Varying an antibody Fv against a YlxP-like protein

The antibody in this exercise covers a patch of a YlxP-like protein where a helix, rich in positive side chains and bearing an exposed leucine, lies beside a strand glutamate and loops of polar, charged and aromatic residues. Every structure and every verdict on binding here comes from computation, not experiment.

Target sequence: MWIGWIEFDILLGDVQSLKEKRSVVRPLIAEVKRRFDVSVAEVGDHDQYRRTRLGVGLVAADRAHLVEVLAAVERLVAARPEIELLSARQRELHSED

Starting Fv: VH: QVQLQESGPGLVKPSETLSLTCTVSGFSVSDDDLHWVRQAPGKGLEWLGVISPDRPPYYNTPFTSRLTISVDTSKNQFSLKLSSVTAADTAVYYCARLYKNVLDHWGQGTLVTVSS VL: EIVLTQSPDFQSVTPKEKVTITCRASQSLYKLLHWYQQKPDQSPKLLIKHASTLDSGIPSRFSGSGSGTDFTLTINSLEAEDAATYYCQQGYSARLTFGQGTKLEIK

Antibody residues carry H: for the heavy chain or L: for the light chain and are numbered sequentially along each. Residues without a prefix belong to the target.

In the starting model, H:D33 hydrogen bonds to the backbone of L18 and K19, while H:V50, H:S52 and H:Y58 gather around L18. Salt bridges join H:D54 to R26, H:R55 to E42 and L:R95 to D47. Each mutant is built from, and compared with, the current lead, which at first is this starting Fv.

The first mutant combines H:D33Q, H:D54Y and L:G91L, and it scores far below the current lead. It has no reliable bound model, so only the old contacts can guide us. Glutamine lengthens and neutralizes the aspartate that holds the L18 and K19 backbone, tyrosine gives up the charge paired with R26, and leucine adds bulk near Y49. Any of these could be responsible.

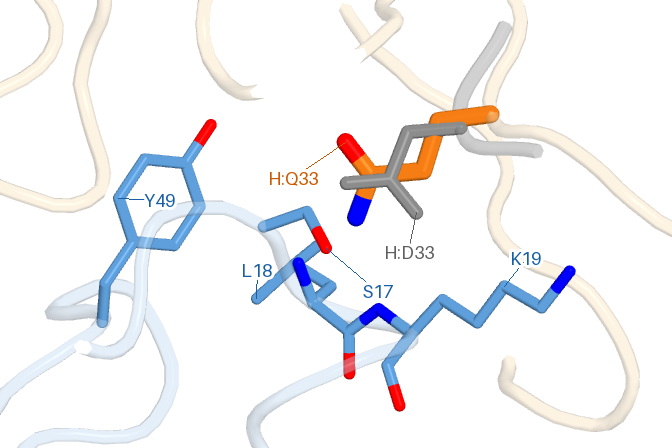
H:D33Q is overlaid on the earlier pose near S17, L18, K19 and Y49, with the old side chain gray, the new one orange and target residues blue. Dashes in these pictures mark polar contacts in a single prediction; the text follows the consensus of the predictions, so the two can differ.

Pairing L:G91L with L:L96A is predicted to weaken binding greatly, and the complex cannot be placed with confidence. Both original residues only graze Y49, so direct contacts explain little. The glycine may provide room or a backbone shape that CDR-L3 needs, or the leucine may support the loop.

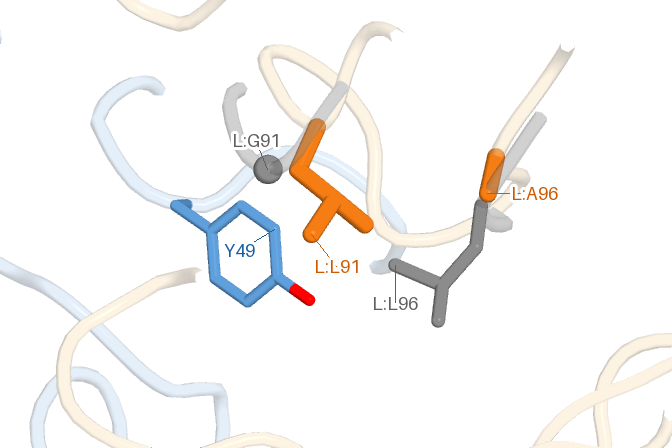
L:G91L and L:L96A are shown beside Y49.

With H:S52R, H:Y58R and H:L98I, the Fv underperforms badly in silico and finds no dependable pose. H:S52 and H:Y58 lie against L18 in the current lead, and H:L98 against S17. Long, charged arginines are plausibly poor neighbors for a leucine on an already positive helix.

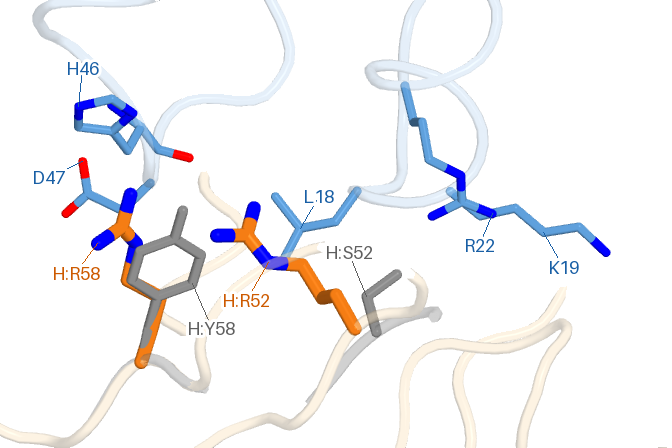
H:S52R and H:Y58R are overlaid on the earlier pose near L18, R22 and H46.

The mutant carrying H:Y58L and L:Y92L is expected to be a stronger binder. At H:58, tyrosine rests on L18 and H46, whereas the smaller leucine settles against H46 and D47. L:92 remains peripheral, near Y49. Elsewhere, H:D33 gains contact with S17 and L:L32 eases away from Q16. Trimming the aromatic rings may let the Fv seat differently, though their effects cannot be separated. Both mutations enter the current lead.

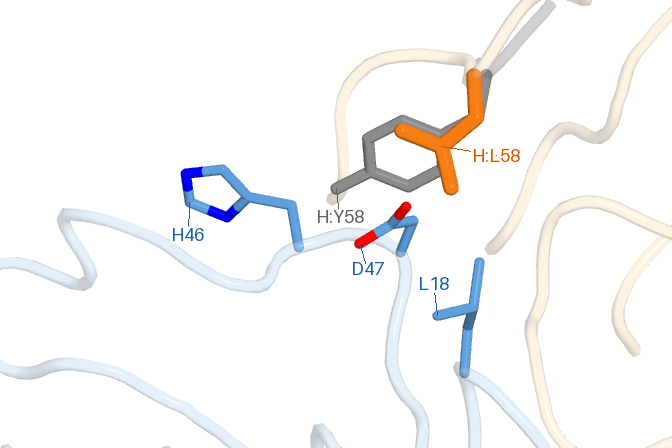
H:Y58L is shown with L18, H46 and D47.

Together, H:D31W, H:R55H and L:A94N score far below the current lead, leaving the binding mode uncertain. Histidine is shorter than arginine and mostly neutral, so it probably forfeits the E42 salt bridge. L:A94 nestles among L18, D47 and Y49 while bonding backbone to backbone with D47, and asparagine may crowd that spot. H:D31 binds K19 through its backbone, which makes the tryptophan harder to judge.

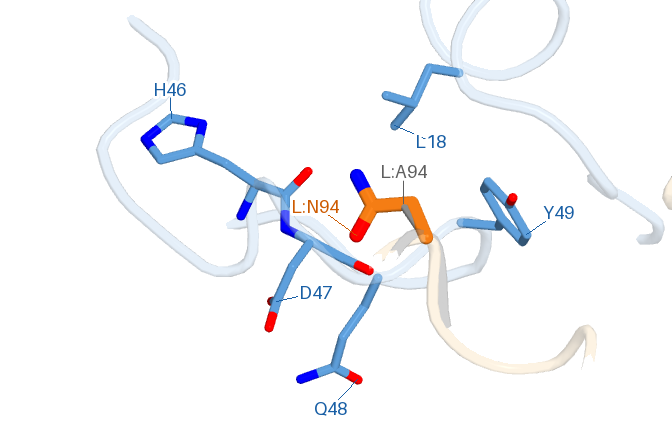
L:A94N is overlaid on the earlier pose among L18, D47 and Y49.

Introducing H:D33R, L:L32D and L:H50S is predicted to weaken binding sharply, and no trustworthy complex emerges. The light-chain residues only skim Q16, so suspicion falls on H:D33. A short carboxylate is well suited to accepting hydrogen bonds from backbone amides at the start of a helix, a job arginine's side chain cannot do.

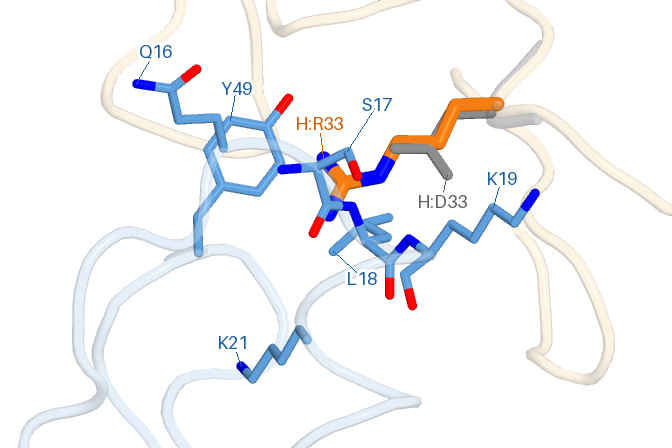
H:D33R is overlaid on the earlier pose near S17, L18, K19 and K21.

The combination of H:D31Y and H:L58Y is expected to be a weaker binder. The restored tyrosine at H:58 returns to L18 and H46 at the expense of D47, and H:31 loses its backbone hydrogen bond to K19. A new salt bridge from H:D32 to K19 and closer contact between H:D54 and R26 apparently do not compensate. The current lead keeps its leucine.

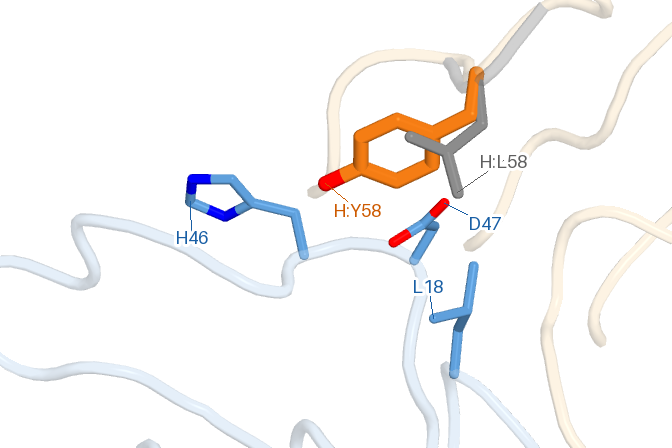
H:L58Y is shown with L18, H46 and D47.

A mutant with H:D32Y and L:L32F outperforms the current lead in silico. Where L:L32 only brushes Q16, phenylalanine lies against R50, and an aromatic face is a good partner for arginine's flat charged group. H:Y32 makes no lasting target contact, so its contribution is unclear. Meanwhile, H:P53 meets K19, H:D31 loses its bond to K19, and H:N101 now uses its own backbone to bond to that of Q16. Both mutations are carried forward.

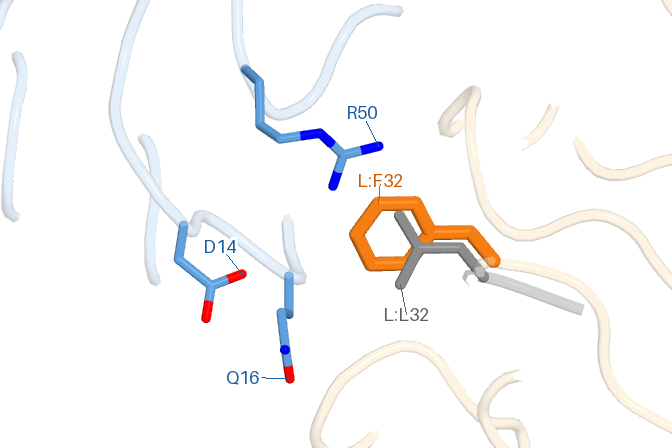
L:L32F is shown with D14, Q16 and R50.

Adding H:S52R, H:D54S and L:L96V gives a mutant that scores far lower and has no convincing placement. In the current lead, H:S52 touches L18 and hydrogen bonds to the K19 backbone, and H:D54 now pairs with R22. Inserting an arginine while removing an acid likely makes CDR-H2 too bulky and too positive for this helix. L:L96 has little direct contact to lose.

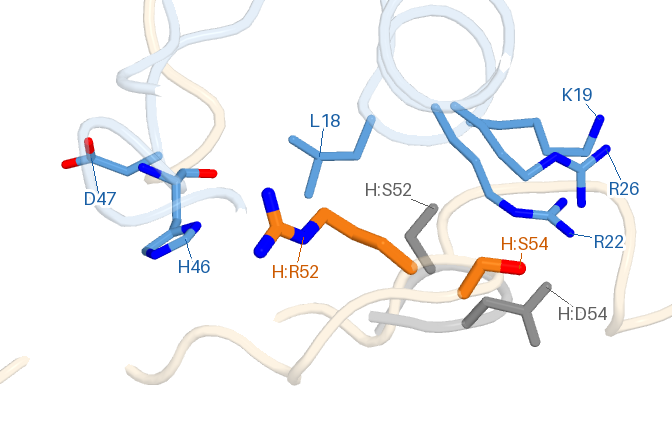
H:S52R and H:D54S are overlaid on the earlier pose near L18, K19, R22 and R26.

The set H:L58K, H:L98S and H:K100Q is predicted to weaken binding by a wide margin, with the pose unresolved. H:L58 covers H46 and D47, and H:L98 covers S17, so polar replacements may sacrifice useful packing. H:K100 only just reaches Q16, making it a less obvious cause.

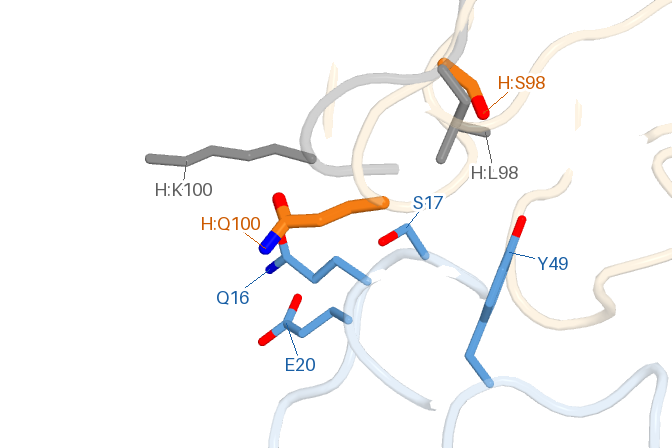
H:K100Q and H:L98S are overlaid on the earlier pose near Q16, S17 and E20.

An Fv bearing H:D54S, H:R55L and L:F32H is expected to be a much weaker binder. Its modelled complex is too uncertain to read, but serine and leucine cannot form the salt bridges that H:D54 makes with R22 and H:R55 with E42. Histidine also offers R50 a smaller, more polar ring.

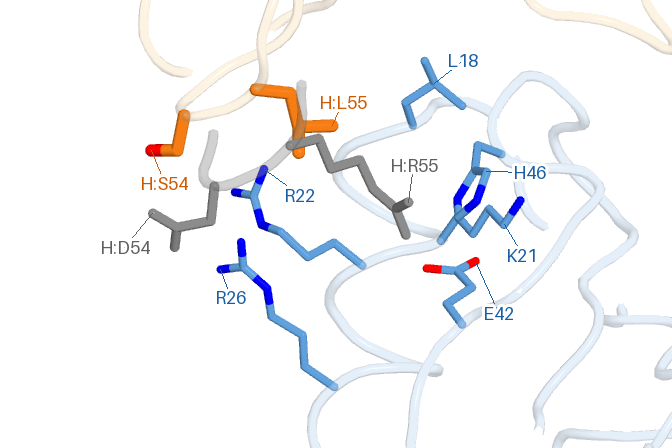
H:R55L and H:D54S are shown with K21, R22, R26 and E42.

Combining H:D33S with H:V50I yields a mutant that underperforms severely in silico, without a credible pose. Serine may be too short to replace aspartate at the L18 and K19 backbone, and isoleucine adds bulk close to L18. Glutamine, arginine and serine at H:33 have each accompanied a large drop, which points to the aspartate without isolating it.

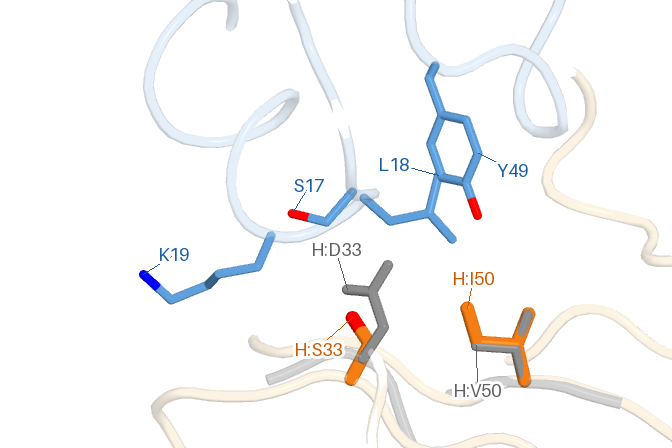
H:D33S and H:V50I are overlaid on the earlier pose near S17, L18 and K19.

With H:D54E, L:G91K and L:L92N, the design scores far below the current lead, and its position on the target is unsettled. Glutamate keeps the charge that pairs with R22 but changes its reach. Lysine puts a long positive side chain where glycine sits close to Y49 and R50, inviting crowding and repulsion. L:L92 makes only glancing contacts.

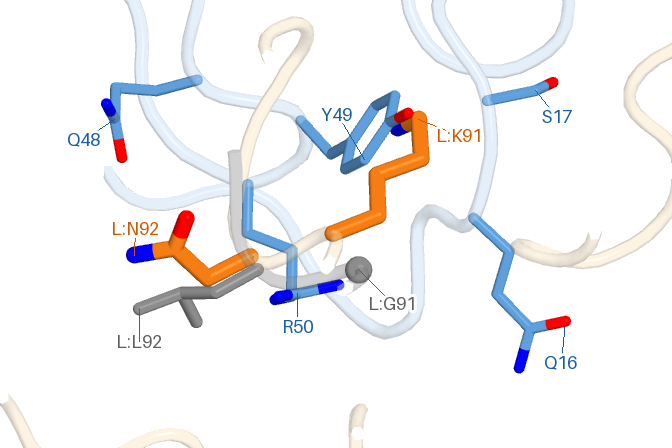
L:L92N and L:G91K are overlaid on the earlier pose near Q48, Y49 and R50.

The mutations L:S93R and L:R95G are predicted to weaken binding steeply, and they yield no firm model. Both original residues engage D47, L:S93 by a hydrogen bond to its backbone and L:R95 by packing and a salt bridge. Glycine removes that bridge and may loosen the loop, and an arginine at L:93 apparently cannot stand in.

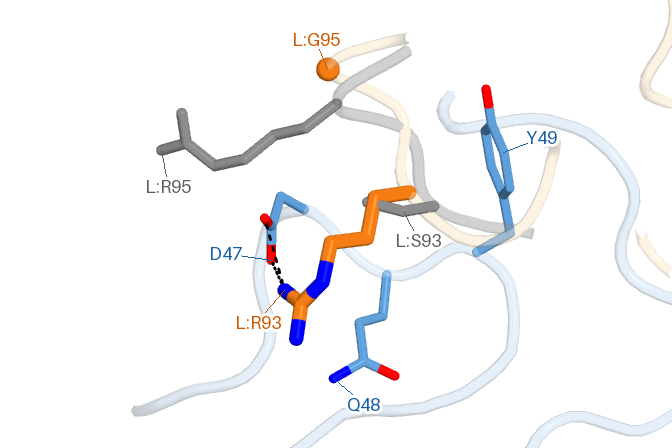
L:S93R and L:R95G are shown with D47, Q48 and Y49.

A mutant made of H:D31K, H:R55E and H:L58F underperforms the current lead in silico. Reversing the charge at H:55 trades the E42 salt bridge for one with R22, while H:D54 loses its own hold on R22. The new acid thus seems to displace its neighbor while leaving E42 without its partner. H:F58 touches L18 and D47 but leaves H46, and H:K31 makes no stable contact.

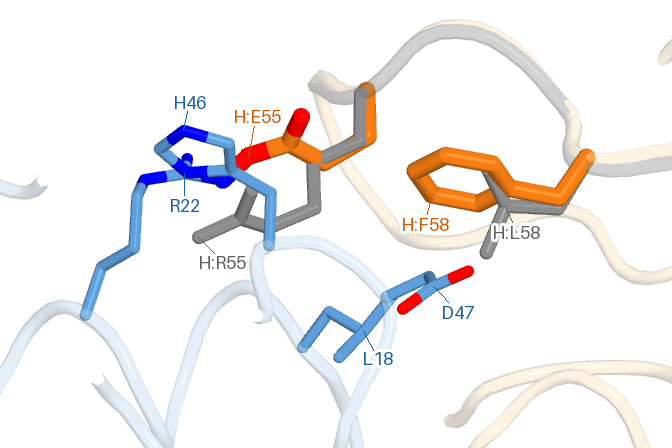
H:R55E and H:L58F are shown near L18, R22, H46 and D47, with the earlier binder laid onto the mutant's pose.

Bringing in H:P53L, H:R55Y and L:S93K is predicted to strengthen binding. Arginine at H:55 bridges to E42 but sits close to the positive K21. Tyrosine avoids that repulsion, spreads across L18, K21, R22 and E42, and hydrogen bonds to E42 and the R22 backbone. H:53 shifts from K19 to R22, adding a backbone hydrogen bond, while H:S30 also bonds to R22 and H:V50 closes on L18. L:K93 loses serine's bond to D47, so it may be a passenger. All three join the current lead.

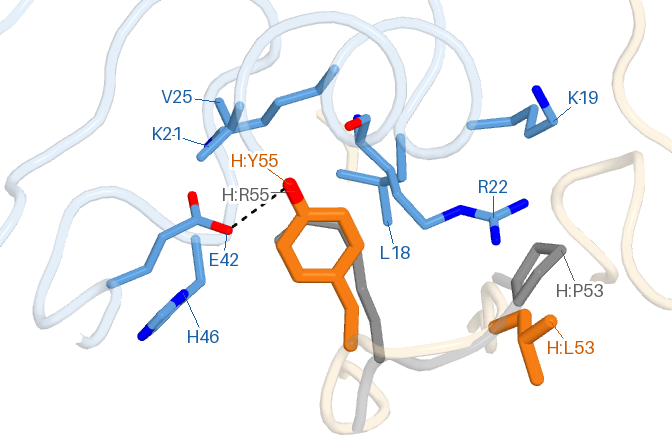
H:R55Y and H:P53L are shown with L18, K21, R22 and E42.

The mutant with H:S52T, H:Y55R and L:K93S scores above the current lead. Threonine, just a methyl group larger than serine, extends the contact at H:52 from L18 to K19. H:R55 regains the E42 salt bridge and lies along L18, K21 and R22, despite the like charge of K21. L:S93 does not recover its hydrogen bond. H:P56 meets H46 and H:N101 regains its backbone pairing with Q16, while H:L53 loses packing against R22 and H:D54 lets go of that residue. With so much shifting, no single mutation earns the credit. This mutant becomes the current lead.

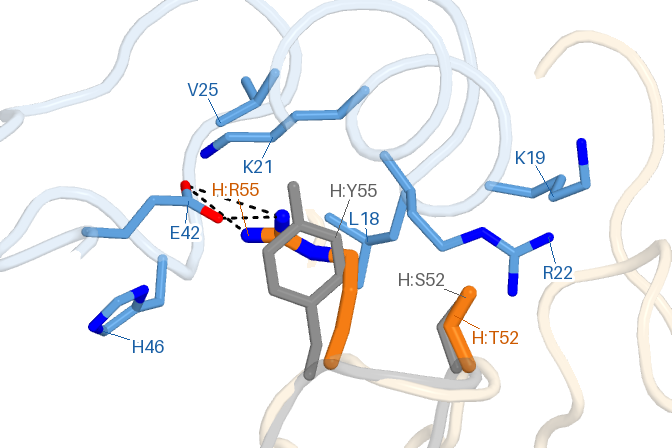
H:Y55R and H:S52T are shown with L18, K19, K21, R22 and E42.

Applying H:L53Y, H:R55A and H:N101H produces what is expected to be a far weaker binder. Alanine touches R22 but gives up E42, L18 and K21. H:Y53 moves to K19 and loses the backbone bond to R22, as does H:S30, and H:P56 leaves H46. There are gains: H:H101 keeps its backbone bond and rests on Q16 and Y49, H:T52 bonds to R22, and the H:D54 backbone bonds to R26. New contacts need not make up for lost ones, and here the missing arginine is a plausible cause of the drop.

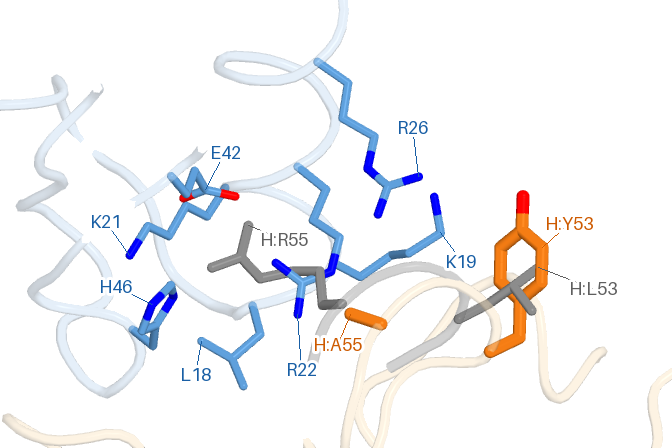
H:R55A and H:L53Y are shown with L18, K19, K21, R22 and E42.

The best design overall is therefore the lead formed by H:S52T, H:Y55R and L:K93S. It differs from the start by H:D32Y, H:S52T, H:P53L, H:Y58L, L:L32F and L:Y92L, scores far above it, and has a confidently modelled interface.

Final Fv: VH: QVQLQESGPGLVKPSETLSLTCTVSGFSVSDYDLHWVRQAPGKGLEWLGVITLDRPPLYNTPFTSRLTISVDTSKNQFSLKLSSVTAADTAVYYCARLYKNVLDHWGQGTLVTVSS VL: EIVLTQSPDFQSVTPKEKVTITCRASQSLYKFLHWYQQKPDQSPKLLIKHASTLDSGIPSRFSGSGSGTDFTLTINSLEAEDAATYYCQQGLSARLTFGQGTKLEIK

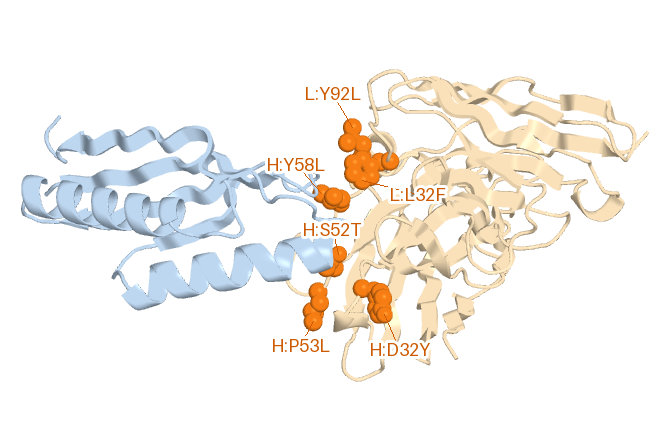
The whole final complex is shown with the target pale blue, the binder pale orange and side chains that differ from the start as orange spheres.

Because every mutant changes several positions, the preferences at each are inferences. Along the target's helix, the predictions favor aspartate at H:33 to hold the L18 and K19 backbone, compact side chains such as H:V50 and H:T52 against L18, and leucine at H:98 over the adjacent S17. They favor aspartate at H:54 to pair with a target arginine, R26 in the final model, while the backbones of H:S30 and H:L53 bond to R22. H:55 does best with a large side chain that both lies along the helix and bonds to E42, as arginine and tyrosine do.

Across the target's loops, the predictions favor leucine at H:58 on H46 and D47, phenylalanine at L:32 against R50, a backbone bond from H:101 to Q16, and a small L:A94 with a positive L:R95 at D47. They disfavor designs that replace H:D33, put arginine at H:52 or a positive residue at H:58, add a large side chain at L:G91, or leave E42 or D47 without a bonding partner.